The target was an acetyltransferase-like enzyme of the isoleucine patch superfamily, from bacteria.

Target sequence: MTHSGVPATTKVWQHVVILPDARIGENCNICSHVFIENDVVIGDDVTIKNGCLIYDGVRIGHGAFIGPGVVFTNDRYPRARGYYSEREIVFEPTVIEEGVAIGANSTIICGVTIGKDAMIGAGSVVTRDIPRGTKAFGNPARVVGKAPHIKGA

Starting minibinder sequence: SSSAEMARRLRRYAARLERRGRKKDARLVREMLALMADPKATEADFERLLRRVEKSPDKSFRKEMAFYFEEYLRRRFGRRS

Structure prediction before any mutation:
Amino acid sequence: MTHSGVPATTKVWQHVVILPDARIGENCNICSHVFIENDVVIGDDVTIKNGCLIYDGVRIGHGAFIGPGVVFTNDRYPRARGYYSEREIVFEPTVIEEGVAIGANSTIICGVTIGKDAMIGAGSVVTRDIPRGTKAFGNPARVVGKAPHIKGA
Amino acid sequence: SSSAEMARRLRRYAARLERRGRKKDARLVREMLALMADPKATEADFERLLRRVEKSPDKSFRKEMAFYFEEYLRRRFGRRS
């Protein structure tokens, strides 16, 4: 299937599914077996490694690196449709700011902000906002210090 | 183009805010659209608007707009906030 809404400078590998309303910037690298839903906005120079699941409400800023197998949730209290009636659906964007790196097989709970240049260790479960420039890991992820040195930090 | 697509998404967002009764927030989105369309608008014009956006009581609105401001300003002015 072609990805006609994706800039020519962005590489999309085999077995990627991008729903039509998604917005993806220039010079990205979208590796095989990534799924991207409609209400997703991805900036420029983003790398998304194999097997990531990026659901509605996710915003990924310029220069972010999303490790393989990362899952972004988009419903804090999911139920089968029609089983429980009359539940208010609260949409809060999940924001991955510029220059963030997320380690393999991490889960990002909907509604959090991971601040600019933060680093998330592999296998983490991020349940709360992560301050800019910090390193966090674990389940739940906890800040353990500053992210490794980044030019101009 | 990339800027036209961003403007389309922001117009839809403003409309959604209006339908939800968030008229002040919707007006702020439309002000951003006006600045985007103005070739003479300066980075300072956008920064002043962003400060007003940051005073909104709606956390989701503040997060959404902050994302769009950062991505747009970088593209237009080549700067990181």

All structures and outcomes here were computed predictions, not experimental measurements.

In the presence of E5D, R9K and K63E, predicted binding appeared greatly diminished, so the starting design remained the reference. Binder Lys63 had formed a salt bridge with target Glu92 and hydrogen bonds to the backbone of Pro93 and Gly111, which glutamate was ill suited to replace. The other changes shortened side chains that had paired with target Arg23 and Asp39. The mutant could not be placed reliably on the target, and any of the changes may have contributed.

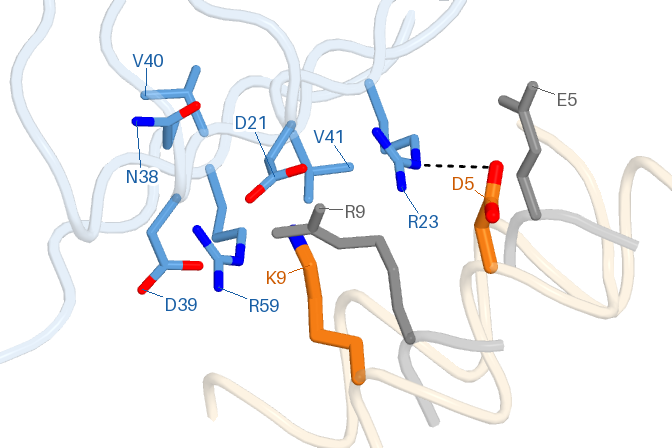
R9K and E5D, with old side chains in gray, new ones in orange, and target residues including Asp21, Arg23 and Asp39 in blue. The close-ups each come from a single predicted structure, whose polar contacts are dashed; the text goes by what most predictions agree on, which may be fewer bonds.

The entry for K59M, E71G and R75K was a large predicted regression from the reference. Binder Lys59 and Arg75 had made salt bridges to target Glu92 and Asp44, while binder Glu71 had hydrogen-bonded to the target's His62 backbone. No dependable complex emerged. Methionine removed a useful charge, and glycine may have loosened the binder's fourth helix, which carried all three positions.

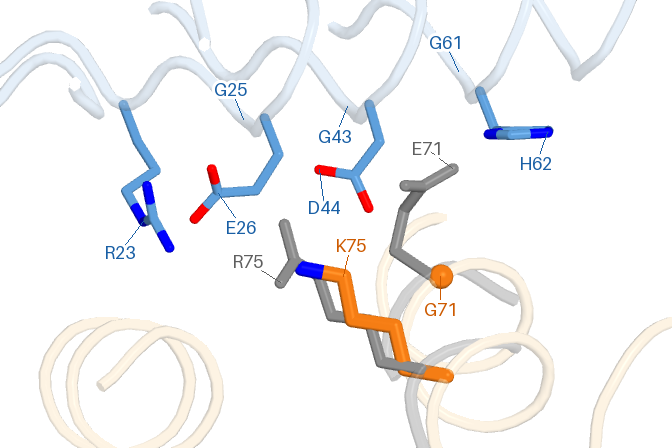
R75K and E71G with target Gly43, Asp44, Gly61 and His62.

It seemed from the prediction that the K63L and R75K mutant bound far less strongly than the reference. Its placement was uncertain. Leucine could in principle have kept binder Lys63's packing against target Pro93 and Val95, but not its salt bridge or hydrogen bonds. That suggested the charged tip mattered, although R75K could also have been responsible.

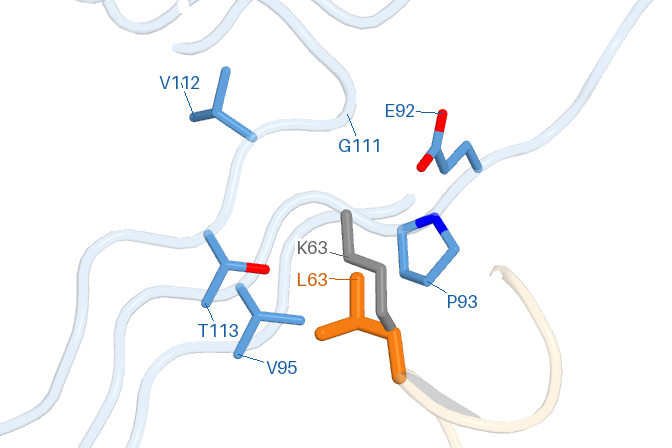
K63L laid onto the earlier design's pose, with target Glu92, Pro93, Val95 and Gly111.

The short version for S3N and E71Q: likely no change in predicted binding, and the reference was kept. Binder position 3 had no lasting contact either way. Gln71 gave up the hydrogen bond to the target's His62 backbone and only grazed that area, while binder Arg74 gained a hydrogen bond to His62 and stopped packing against target Asp44. Glu71 therefore looked dispensable.

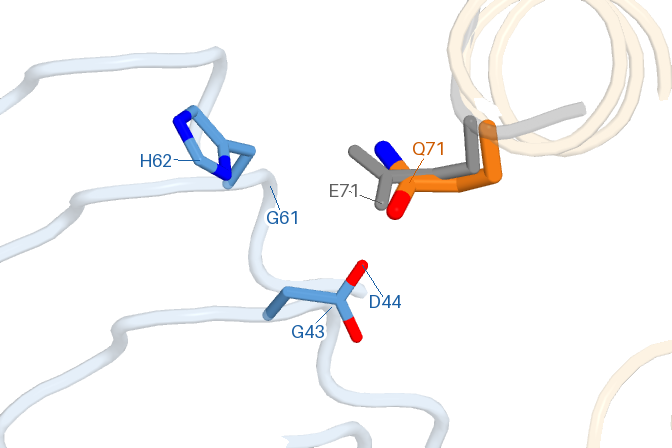
E71Q with target Gly43, Asp44, Gly61 and His62.

The S2E, F67M and E71H mutant's computed affinity sank far below that of the reference. Binder Phe67 had rested against target Val41, Arg59 and Ile60, whereas binder Ser2 had made no steady contact. Flexible methionine may have covered that patch less well than a flat ring, but with three changes and no trustworthy complex, this remained an inference.

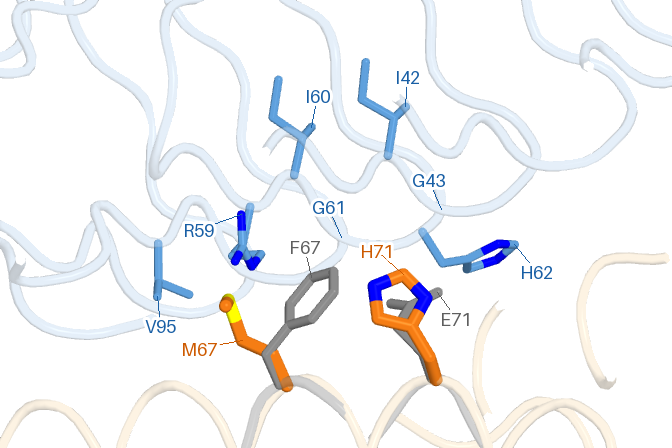
F67M and E71H laid onto the earlier design's pose, with target Arg59, Ile60 and His62.

S2Y and R74K left the design a weaker binder in the prediction. Binder Lys74 kept the salt bridge to target Asp44 but lost arginine's packing against Asp44 and His62, hinting that charge alone was not enough there. Binder Tyr2 only brushed target Val41, and a new hydrogen bond from binder Arg9 to the target's Asn38 backbone did not compensate.

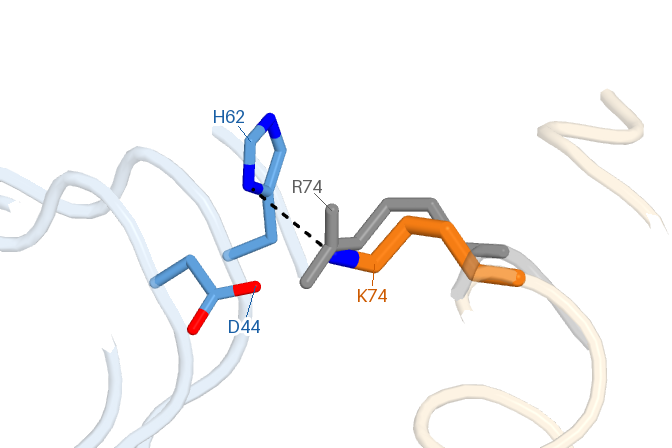
R74K with target Asp44 and His62.

With S2V and K63N present, modelled binding appeared sharply diminished. No clear binding arrangement was found. Asparagine could donate hydrogen bonds, but it was uncharged and probably too short to reach target Glu92, Pro93 and Gly111 as binder Lys63 had. Since binder Ser2 had no regular partner, K63N was the likelier cause.

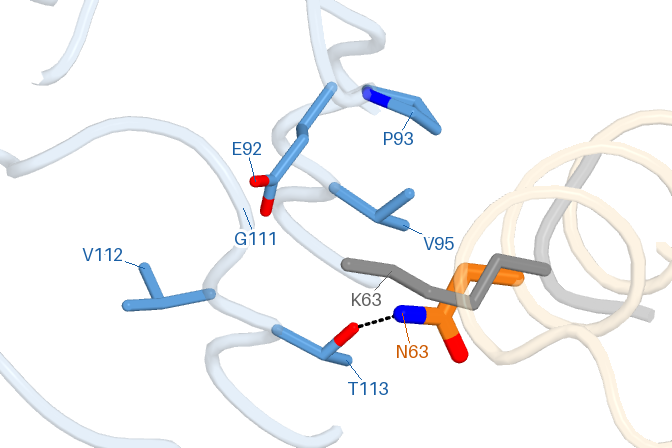
K63N with target Glu92, Pro93, Gly111 and Thr113.

The entry for E5Q, F67H and R74Y was a steep regression in predicted binding. The changes removed the charges that had paired binder Glu5 with target Arg23 and binder Arg74 with target Asp44. They also put a smaller, more polar ring where phenylalanine had met target Val41 and Ile60. The mutant had no reliable placement, and these effects could not be separated.

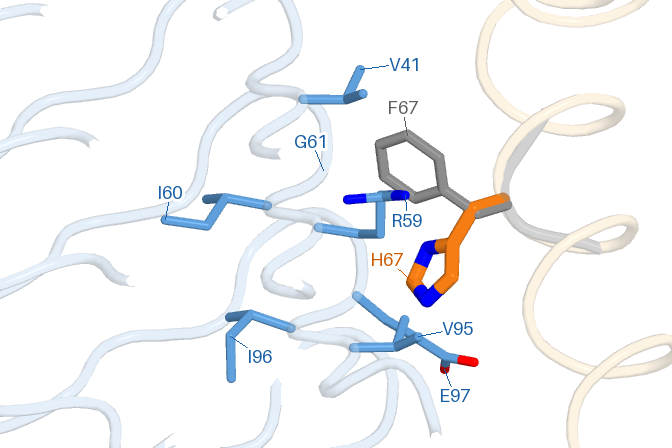
F67H laid onto the earlier design's pose, with target Val41, Arg59 and Ile60.

It seemed that the E5W, F67E and E71S mutant, as modelled, bound much less strongly than the reference. Its contacts could not be read with confidence. Glutamate at binder position 67 might have paired with target Arg59, but was a poor chemical match for the neighbouring Val41 and Ile60. Tryptophan also ruled out binder Glu5's salt bridge to target Arg23.

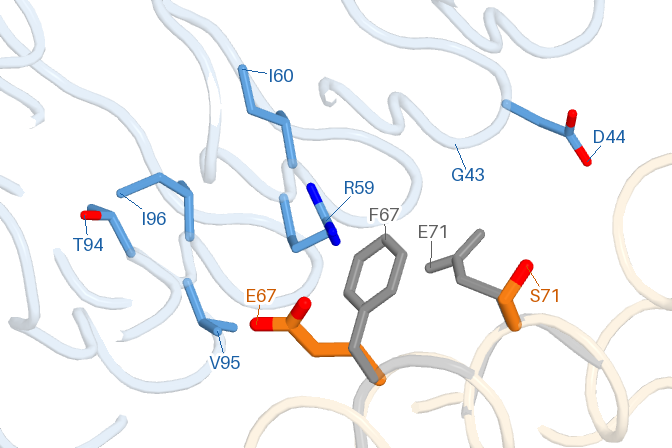
F67E and E71S laid onto the earlier design's pose, with target Asp44, Arg59, Ile60 and Val95.

The short version for R12I and R74Q: much worse expected binding. Binder Arg12, on the first helix, had paired with target Asp21, and binder Arg74 with target Asp44. Removing a positive charge from each contacting helix may explain why no convincing complex formed on this acidic surface.

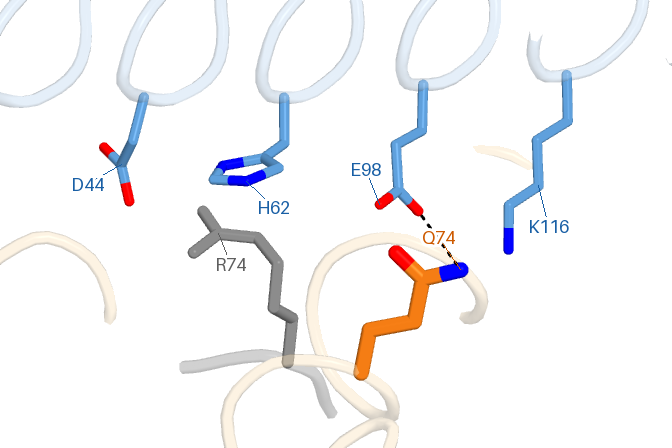
R74Q with target Asp44, His62, Glu98 and Lys116.

The M6L, S60A and E71Q mutant's predicted affinity rose above that of the starting design, and it became the reference. Binder Ala60 packed against target Glu92, which serine had only skimmed, and binder Lys63 gained a hydrogen bond to target Thr113. Leu6, like methionine, made no steady target contact, and Gln71 again lost the bond to the target's His62 backbone. As E71Q had been roughly neutral alongside S3N, the gain plausibly came from the small, helix-favouring alanine or from an effect of leucine within the binder.

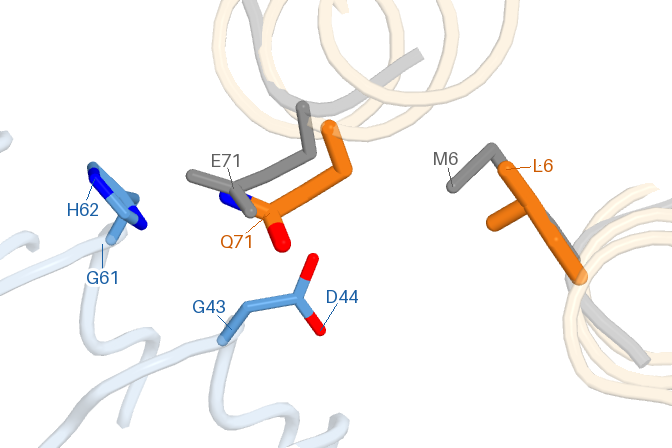
E71Q and M6L with target Gly43, Asp44, Gly61 and His62.

K59L and Y68R left a far weaker predicted binder than the new reference. Binder Lys59 had both lain against target Glu92 and paired with its charge, which leucine could not do. Binder Tyr68 had lightly touched target Val41 and Arg59, so an arginine there risked repulsion. The mutant's position was too uncertain to confirm either explanation.

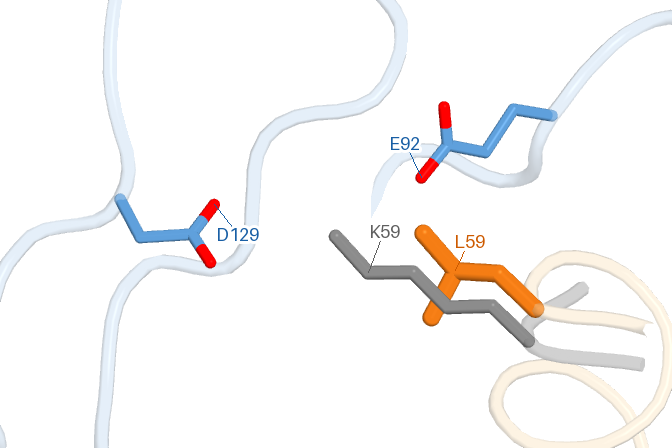
K59L with target Glu92 and Asp129.

In the presence of R74L and R75F, computed binding appeared diminished. Binder Leu74 still packed against target His62 but lost arginine's hydrogen bond to it. Phe75 gave up the salt bridge to target Asp44 and found no stable partner. New links from binder Arg8 to target Asp21 and from binder Gln71 to target Arg23 apparently did not offset these losses.

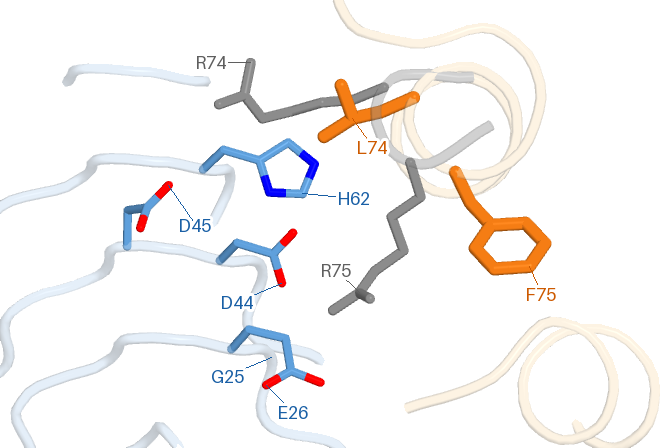
R74L and R75F with target Asp44, Asp45 and His62.

The entry for K59D and R74V was a large predicted regression from the reference. Binder Asp59 lost contact with target Glu92, and binder Ala60 and Lys63 lost their hold on it too, consistent with one acid repelling another. Val74 kept its packing against target His62 without the hydrogen bond. Binder Ala60 shifted onto target Pro93 and binder Arg79 paired with target Asp45, but neither rescued the mutant.

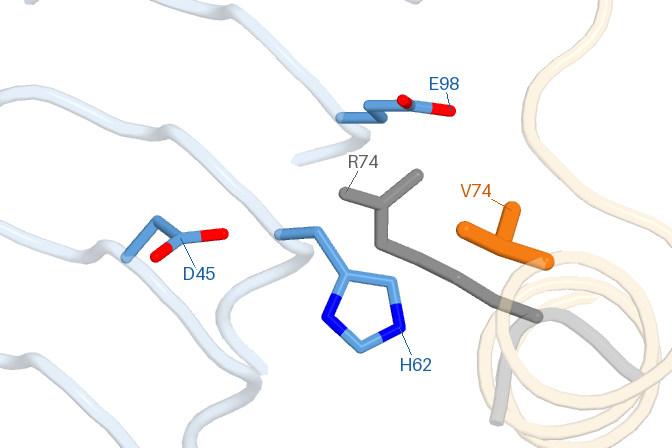
R74V with target Asp45, His62 and Glu98.

It seemed from the model that the A60D and E64R mutant bound far less strongly than the reference. Aspartate put a negative charge where binder Ala60 had touched target Glu92, and arginine reversed the charge that had paired binder Glu64 with target Arg59. Both changes probably set like charges together, though no well-defined complex was available to show it.

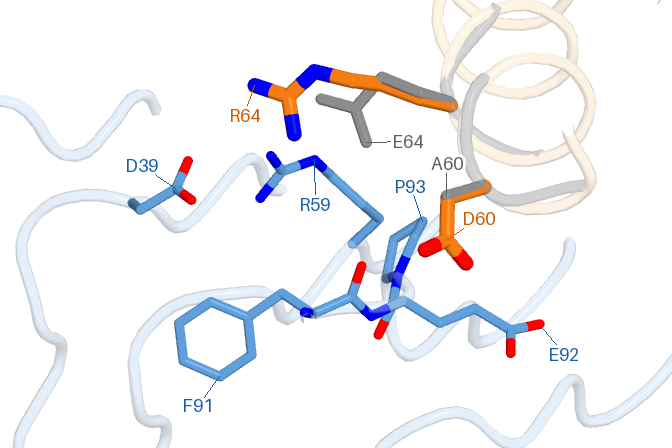
E64R and A60D laid onto the earlier design's pose, with target Arg59, Glu92 and Pro93.

The short version for S2Q and R8A: likely better binding by prediction, so both changes joined the reference. Binder Gln2 just reached target Pro7, Ile24, Gly25 and Glu26, where serine had made no lasting contact. Position 8 had no steady target partner before or after. These faint contacts did not explain the gain.

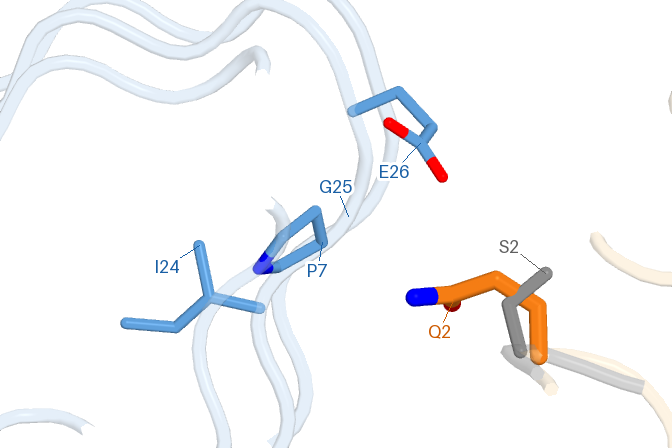
S2Q with target Pro7, Ile24, Gly25 and Glu26.

The E70N and R74H mutant's expected affinity rose above that of the reference, and both changes were carried forward. Binder Glu70 had sat close to target Glu98, so neutral asparagine probably relieved a repulsion. His74 kept the packing against target His62 but lost arginine's hydrogen bond to it and a salt bridge to target Asp45. Elsewhere in the binder, the Gln71 backbone hydrogen-bonded to His62, Arg75 settled against that same residue, and Gln2 packed against target Glu26. Whether histidine helped or was merely tolerated remained open.

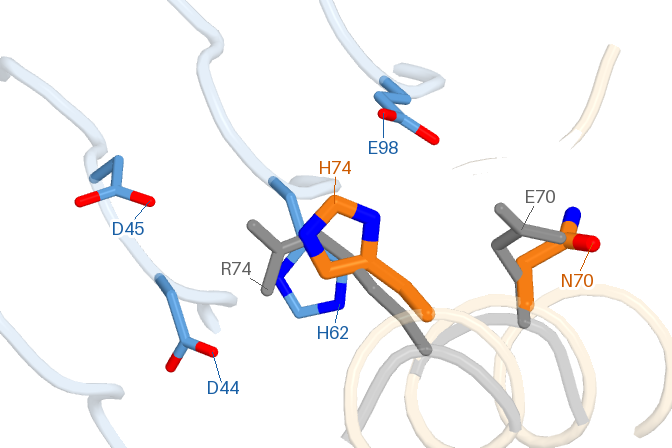
R74H and E70N with target Asp44, Asp45, His62 and Glu98.

R75Y and R79D left the design a weaker binder, as computed. Binder Tyr75 packed against target Asp44 and hydrogen-bonded to it, and binder His74 also gained a hydrogen bond there. These neutral contacts may have been worth less than Arg75's salt bridge and its packing against target His62. Asp79 lost a glancing contact with target Glu98. Binder Gln2 also came away from target Glu26, and the Gln71 backbone lost its bond to His62.

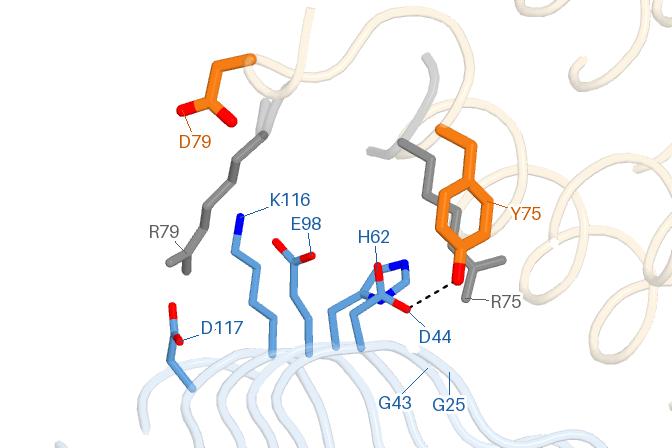
R75Y and R79D with target Asp44, His62, Glu98 and Lys116.

In the presence of E5R, R20L and N70R, predicted binding appeared diminished. Binder Arg5 packed against target Gly5 and Arg23, but a like charge had replaced the salt bridge to Arg23. Binder Leu20 gained packing against target Val90, and binder Arg70 scarcely reached target Glu97. Binder Gln2 traded its contact with target Glu26 for a hydrogen bond to the Ile24 backbone, while binder Gln71 and Arg75 lost contacts with target His62. The losses seemed to outweigh the added packing.

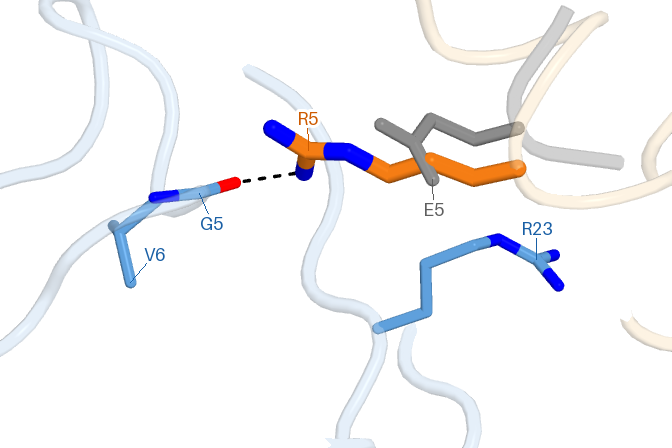
E5R with target Gly5, Val6 and Arg23.

The best design overall carried S2Q, M6L, R8A, S60A, E70N, E71Q and R74H. It was predicted to bind far better than the start, with a confidently modelled interface.

Final sequence: SQSAELAARLRRYAARLERRGRKKDARLVREMLALMADPKATEADFERLLRRVEKSPDKAFRKEMAFYFNQYLHRRFGRRS

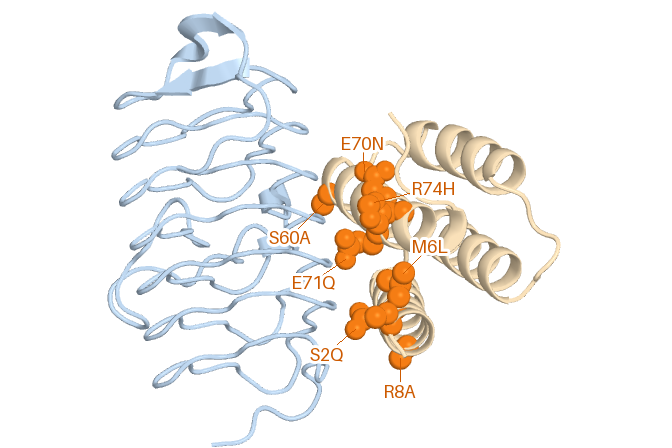
The whole final complex, with the target in pale blue, the binder in pale orange and side chains that differ from the start as orange spheres.

The predictions favoured a binder anchored by its fourth helix, though no change was tested alone. Long, positive side chains at binder Lys59 and Lys63 held target Glu92, with Lys63 also bonding to target Pro93, Gly111 and Thr113, and a small alanine suited position 60. Acidic Glu64 met target Arg59, while aromatic Phe67 covered target Val41, Arg59 and Ile60. Further along, the neutral polar residues Asn70, Gln71 and His74 suited the surroundings of target His62, and Arg75 supplied the charge for target Asp44. On the binder's first helix, the preferred set was Glu5 against target Arg23, Arg9 against target Asp21, Asp39 and Val41, and Gln2 against target Glu26.

The predictions disfavoured every mutant that replaced binder Glu5, Lys59, Lys63, Phe67 or Arg75. They also argued against acids facing target Glu92 or Glu98, added positive charges facing target Arg23 or Arg59, and trading the binder's salt bridges for hydrophobic bulk.